# Fitting a helical minibinder to an FMN reductase-like protein

A protein surface that mixes hydrocarbon with charges, hydroxyls and exposed backbone poses a chemical problem: a binder must cover the oily parts without taking polar groups out of water and leaving them unpaired. The site considered here, on an NADPH-dependent FMN reductase-like domain-containing protein from Bacillales, presented such a mixture across its helices and loops. Every structure and binding outcome below was predicted by computer, and none was measured.

Target sequence: MTPPIHVLGLLGSLRQNSRTELALNRCLEAAQQEGAETSIFDARRSPLPFCDGRDDQSLYPEAVHELRRQVAQTDALVFASPEYIGSYSAAIKNMLDFLGPDHLRGKIAGVIGVAADHSASNTVYHLSNILLRCGCWVVPIHAQIPASEIIFQQPDSASAQKLLSILDALGRDIVVTVHRHHSSKSKA

Starting binder: MSEEEFEKALALFRKGNELAQSDDENDRQEAMRIYANLLAALIEADDSDPKFKALLDEVFDRLYSR

Modelled complex:
Amino acid sequence: MTPPIHVLGLLGSLRQNSRTELALNRCLEAAQQEGAETSIFDARRSPLPFCDGRDDQSLYPEAVHELRRQVAQTDALVFASPEYIGSYSAAIKNMLDFLGPDHLRGKIAGVIGVAADHSASNTVYHLSNILLRCGCWVVPIHAQIPASEIIFQQPDSASAQKLLSILDALGRDIVVTVHRHHSSKSKA
Amino acid sequence: MSEEEFEKALALFRKGNELAQSDDENDRQEAMRIYANLLAALIEADDSDPKFKALLDEVFDRLYSR
């Protein structure tokens, strides 16, 4: 029996009733149904300062150390961000600024972009590019969730079901990818 | 969605298809951006007309089927 894998969601929205959080939760539920354990790092509960590039990182507040600990303990990550002003949020980028290749190299990663009335394509492709530069293996399904109110207010509609299926596919593919990589390492 | 809007969506879809077949990585990325914008517009329109639903399905497949 393979030990359960862990998938960590990084929530790039600070809004109280975040549709980005709802999309992230749906993706993580699909990962759970595939056998993963999941958790979310939520900067609303563990506020981060702006990354200031300091030399002595022992002086970072506990929220930064906690973020890094959770990343170190996870097999895969899901970066979820609203599209603000044509790209990802400052919140998700600030998390990335504390992580970089030192904490992300070799991790499996997925991306979710959420928008109200347009595509979230810039968000998912900009995040994917950052993660590739950090040495992540980025899962090819980039979940672009336009018209996010439809998913959560009209979940039975055909349009909502198509969007929910993207989130479900991402969650499953992350877990499958982790298992594939674990199997490859055990044979090396 | 009006017939004019549908014809614009079809023109964009065909443009995306041309770019998707290009040897240039930038063109293929632009194709995916076009498809994503079409998906957003078609989902927001939420039109039950069969030609609309067929285009939505085609766009969805370009984005998420391989």

The 66-residue binder met the target with its second and third helices. Each step was compared with its parent, the best design up to that point.

## 1. F60E

Binder F60, on helix 3, lay against target K162 and I166. Replacing it with glutamate gave a large predicted loss, and no reliable bound arrangement emerged. Although glutamate might have paired with the lysine, putting a charge in place of a ring beside I166 probably cost more than such a pair could repay.

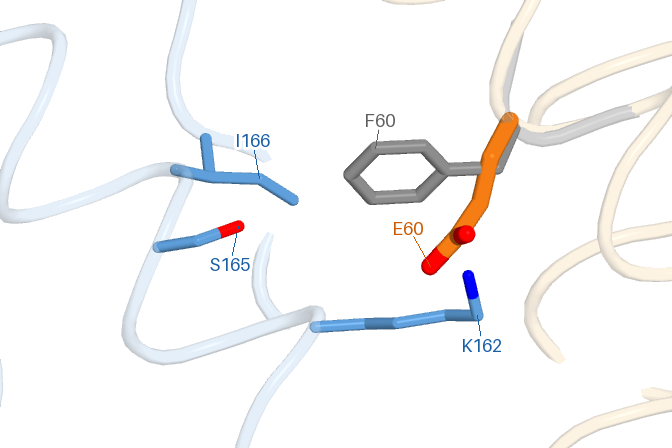
F60E is laid onto the parent's pose beside target K162, S165 and I166, with the old side chain in gray, the new one in orange and the target's residues in blue. In every panel, a dashed line is a polar contact in that particular model; the description keeps to bonds found in a majority of the models.

## 2. F60L

The same ring, resting on target K162 and I166, was next changed to leucine. The mutation was predicted to be harmless but no real improvement, so the parent stayed. L60 kept only the K162 contact, while helix 2 picked up contacts with target P146, A147 and S159. A smaller nonpolar side chain apparently sufficed here.

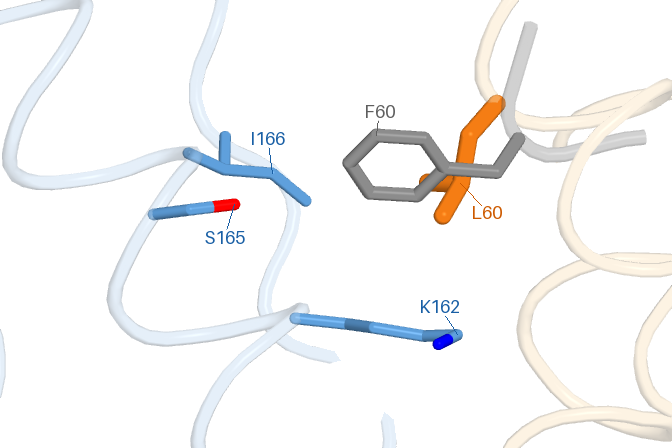
F60L is shown with target K162, S165 and I166.

## 3. D46A

Binder D46, on helix 2, only grazed target S159. Alanine in its place was favored by the calculation and was carried forward.

A46 was just as peripheral, but its surroundings changed. Binder D47 and the backbone of I43 gained hydrogen bonds to target S159, and L39 reached target P146, while N37 lost its bond to target S119. Removing a charge beside D47, or adding a good helix former, may have helped this segment settle.

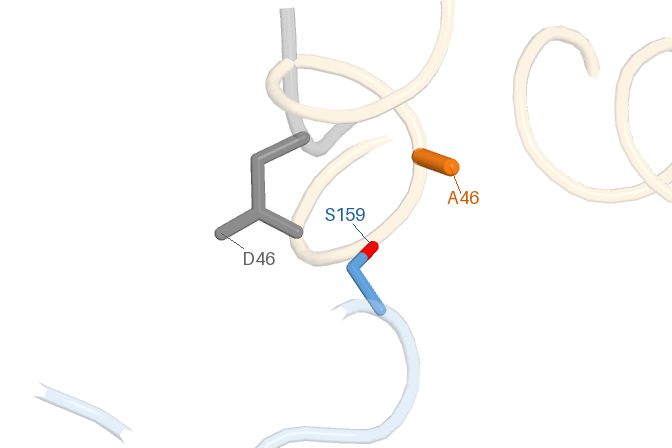
D46A appears next to target S159.

## 4. Y64L

Binder Y64, on helix 3, hydrogen-bonded to the backbone of target H142 and leaned on I166. With leucine there, the design was expected to be a far weaker binder, and it could not be placed on the target with confidence. Leucine preserved nonpolar character but lacked the reach and hydroxyl of tyrosine, either of which may have mattered.

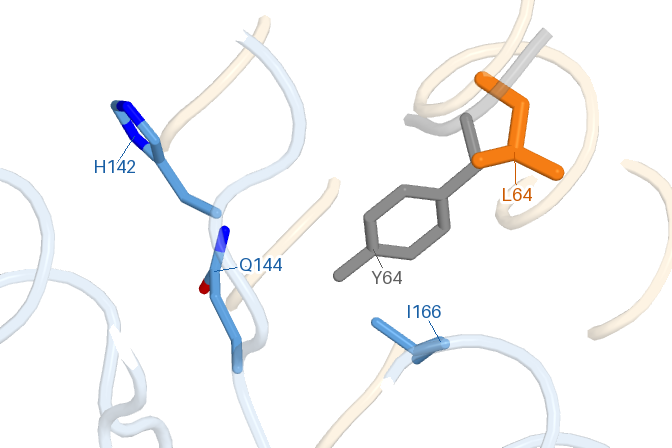
Y64L is overlaid on the parent's pose, with target H142, Q144 and I166.

## 5. Q29M, D47Q and F60Q

Three binder residues changed together. Q29, on helix 2, had no lasting target contact, D47 touched and hydrogen-bonded to target S159, and F60 covered target K162 and I166. The calculation strongly disfavored the combination and gave no dependable complex. A polar residue at position 60 was a plausible cause, given F60E, but the effects could not be separated.

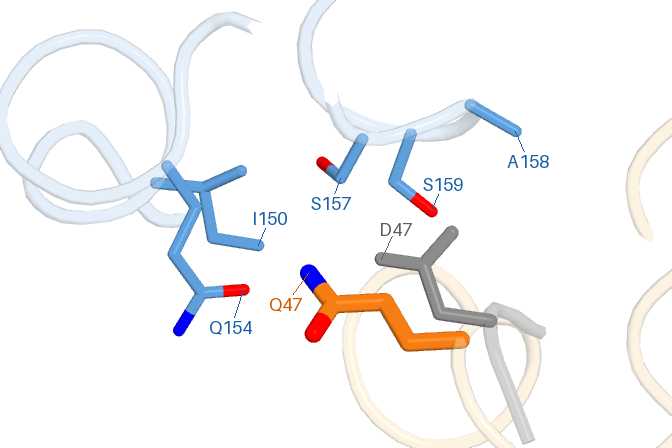
D47Q is placed on the parent's pose among target I150, Q154, S157, A158 and S159.

## 6. Y64V

Valine replaced binder Y64, which linked the backbone of target H142 with the side chain of I166. This variant was predicted to bind far worse, and its position on the target was uncertain. Short, branched valine presumably could not span that space, and it is also a relatively poor helix former.

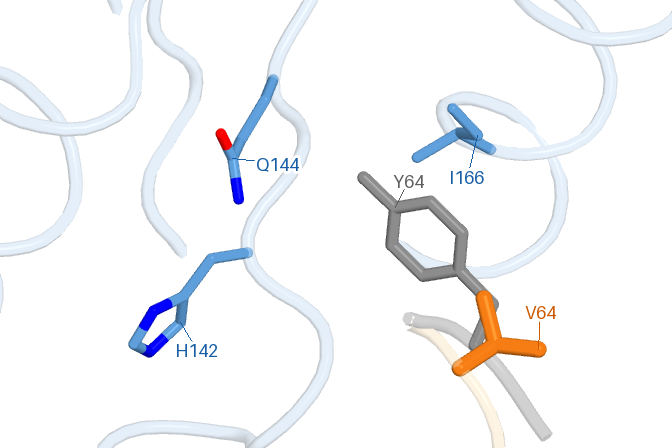
Target H142, Q144 and I166 are drawn around Y64V, superimposed on the parent's pose.

## 7. I43L

Binder I43, on helix 2, nestled among target I150, S159 and L163, with a backbone hydrogen bond to S159. Its isomer leucine was predicted to be harmful.

L43 held on to S159 and L163 but no longer met I150. Binder L39 and D47 also lost packing contacts, although N37 regained its bond to target S119. Since the two side chains have the same size, the result suggested that the position of the branch mattered.

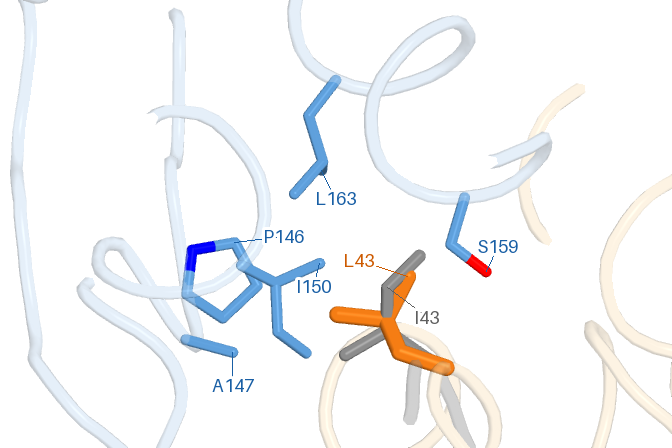
I43L is seen with target P146, A147, I150, S159 and L163.

## 8. M32H and I43L

Here I43L was paired with a mutation of binder M32, a helix 2 residue that only brushed target Y125. The parent's I43 still contacted target I150, S159 and L163. The result was a predicted loss. H32 formed a hydrogen bond to Y125, while L43 touched P146 and S159 but neither I150 nor L163. The new bond apparently did not offset the leucine's poorer fit.

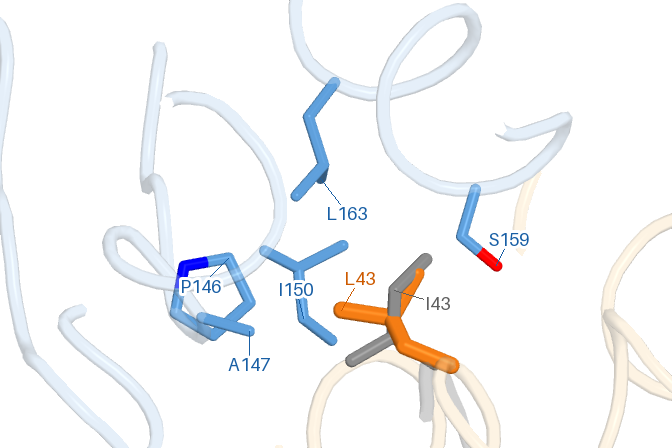
I43L in the double mutant is shown near target P146, A147, I150, S159 and L163.

## 9. D47E

Binder D47, on helix 2, sat against target S159 and hydrogen-bonded to both its side chain and its backbone. Lengthening it to glutamate was disfavored by the calculation.

E47 made the same kinds of contact, so the local interactions did not explain the result. Elsewhere, binder N37 and Y64 gained hydrogen bonds, while A40 parted from target S119 and L56 from target K162. The extra methylene may have nudged the binder out of position.

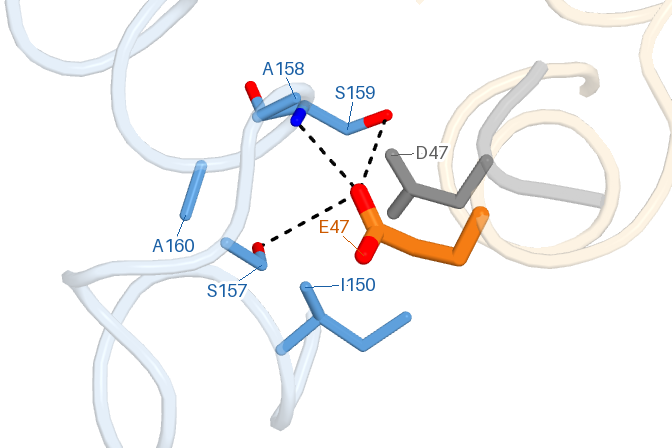
This close-up of D47E includes target I150, S157, A158, S159 and A160.

## 10. Y64A

Binder Y64, with its bond to the target H142 backbone and its contact with I166, was trimmed to alanine. A large predicted loss followed, with no trustworthy model of the complex. Because alanine and leucine both suit helices, the likeliest explanation common to all three replacements was loss of the phenol group. They did not distinguish the ring's contribution from the hydroxyl's.

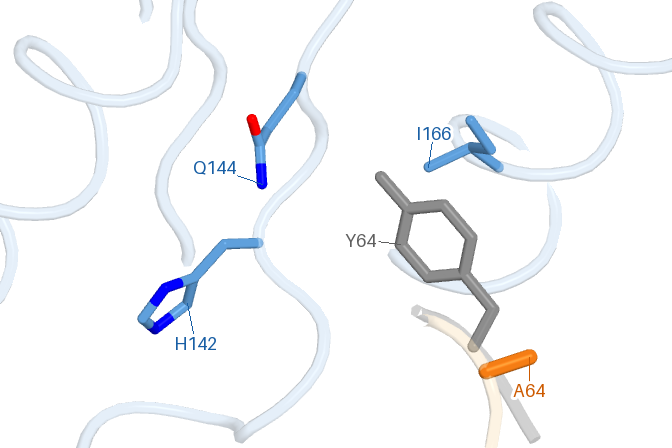
Y64A is laid onto the parent's pose near target H142, Q144 and I166.

## 11. E5D and A36L

Binder E5, on helix 1, made no persistent target contact, and A36, on helix 2, scarcely reached target S119, S121 and Q144. The double mutant was expected to be a stronger binder and became the parent.

L36 filled the space among target S121, Y125, H142 and Q144, and its backbone bonded to Q144. Binder N37 gained bonds to target S119 and S121, though L39 and A40 lost some packing. The added burial made leucine the likelier contributor, but it was not tested alone.

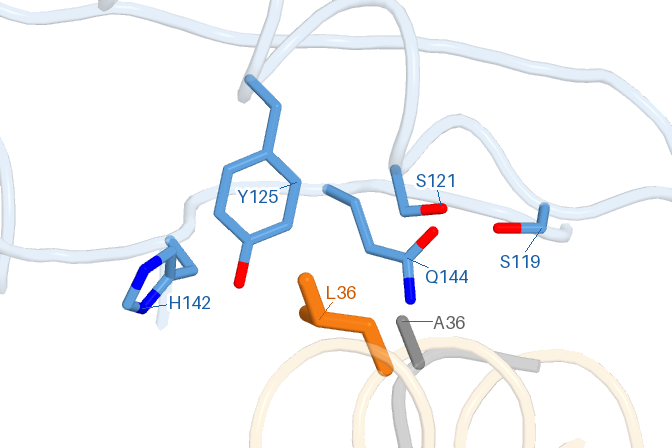
A36L is drawn with target S119, S121, Y125, H142 and Q144.

## 12. E18A, L36G and N37D

Binder E18, on helix 1, had no stable partner on the target. L36 contacted target S121, Y125, H142 and Q144, and neighboring N37 hydrogen-bonded to target S119 and S121. Together the mutations gave a predicted gain, and all three were kept.

G36 made little contact, but binder Q29 and M32 now lay against target Y125, with M32 also reaching H142. D37 bonded to the backbone of target S119, while A40, I43 and D47 each gave up a contact. Glycine may have let helix 2 reseat so that other residues covered the leucine's patch, and aspartate is a good acceptor for backbone NH groups. No single mutation could be credited.

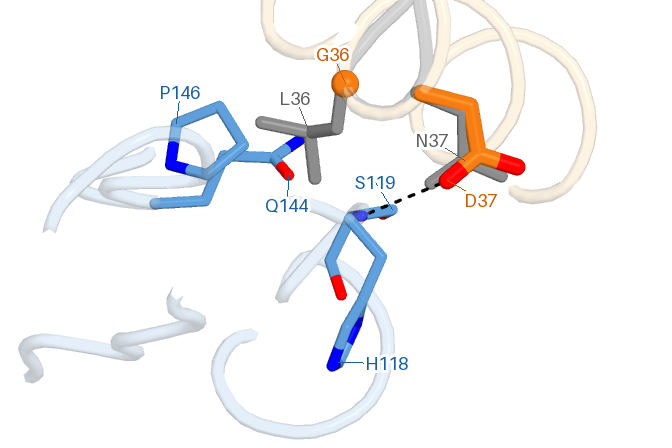
L36G and N37D appear with target H118, S119, Q144 and P146, with the earlier binder laid onto the variant's pose.

## 13. L56F

In this parent, binder L56 on helix 3 made only glancing contact with target S159. With phenylalanine, the design was predicted to bind better, and it became the new parent. F56 rested on both S159 and L163 of the target. The larger side chain probably closed a gap and extended the nonpolar face formed by binder F60 and Y64.

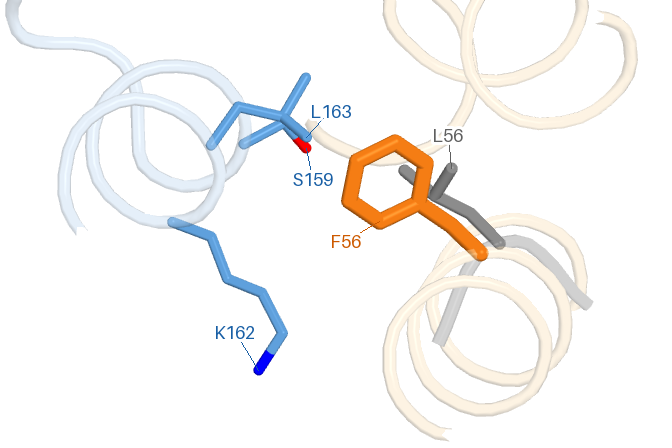
L56F is shown beside target S159, K162 and L163.

## 14. R66H

Binder R66, in the terminal loop, lay along target I141 and formed a salt bridge with D173. Histidine left predicted binding about the same, and the parent was retained. H66 lost both interactions and merely skimmed target P140. A salt bridge at a mobile, probably water-exposed chain end may have been worth little.

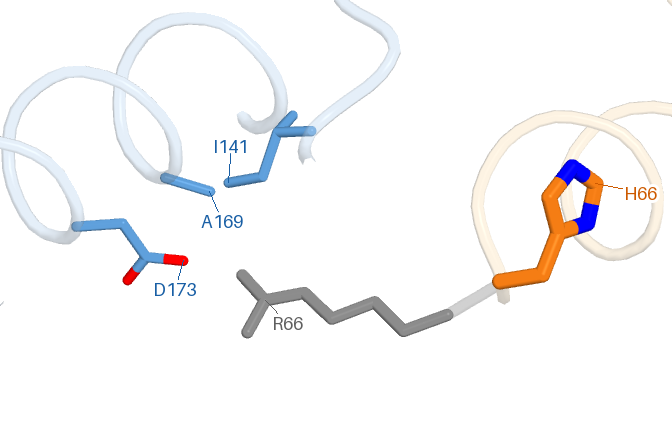
The view of R66H includes target I141, A169 and D173.

## 15. M32D

Binder M32 now contacted target Y125 and H142, and its backbone bonded to Q144. Aspartate was predicted to be neither helpful nor harmful, so methionine stayed. D32 lost H142, kept the Y125 contact and the backbone bond, and added a hydrogen bond to Y125. The polar interaction may have roughly repaid the lost packing.

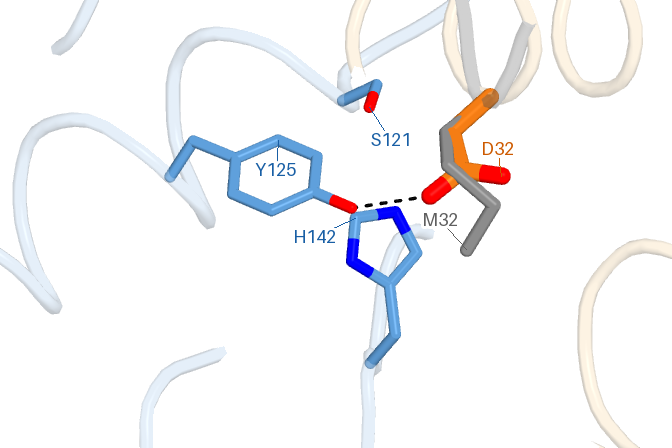
M32D is seen alongside target S121, Y125 and H142.

## What this target wants from a binder

The best design came from step 13 and was predicted to bind far better than the start. It carried E5D, E18A, A36G, N37D, D46A and L56F.

Final binder: MSEEDFEKALALFRKGNALAQSDDENDRQEAMRIYGDLLAALIEAADSDPKFKALFDEVFDRLYSR

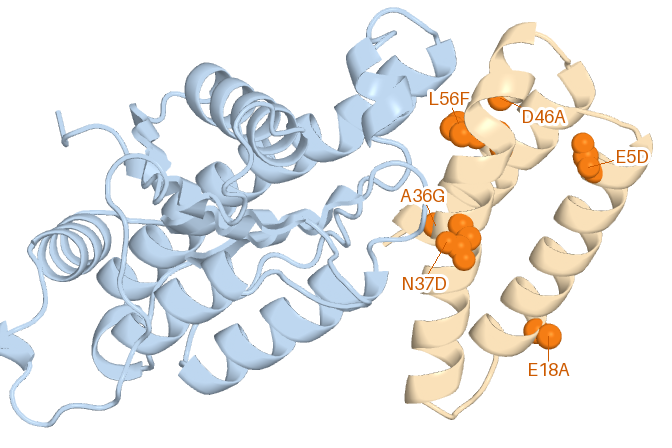
The whole final complex is shown with the target in pale blue, the binder in pale orange and the side chains that differ from the start as orange spheres.

The predictions favored a nonpolar face on binder helix 3, laid against target K162, L163 and I166. That meant phenylalanine over leucine at position 56, phenylalanine or leucine at 60, and tyrosine at 64, where it also bonded to the target backbone. Binder D57 bordered this face with a salt bridge to target K162, though its contribution was untested.

On helix 2, they favored isoleucine at 43 beside target I150, alanine over aspartate at 46, and a short aspartate at 47 to bond with target S157 and S159. Covering target Y125 and H142 accompanied predicted gains, whether by binder L36 or by Q29 and M32 in the design with G36 and D37. Binder positions 32 and 66 tolerated changes in chemistry.

The calculations argued most strongly against smaller aliphatic residues at binder position 64 and against glutamate, and possibly other polar residues, at 60. They also disfavored the seemingly conservative I43L and D47E, suggesting that at those positions shape and length mattered even when chemical class was preserved.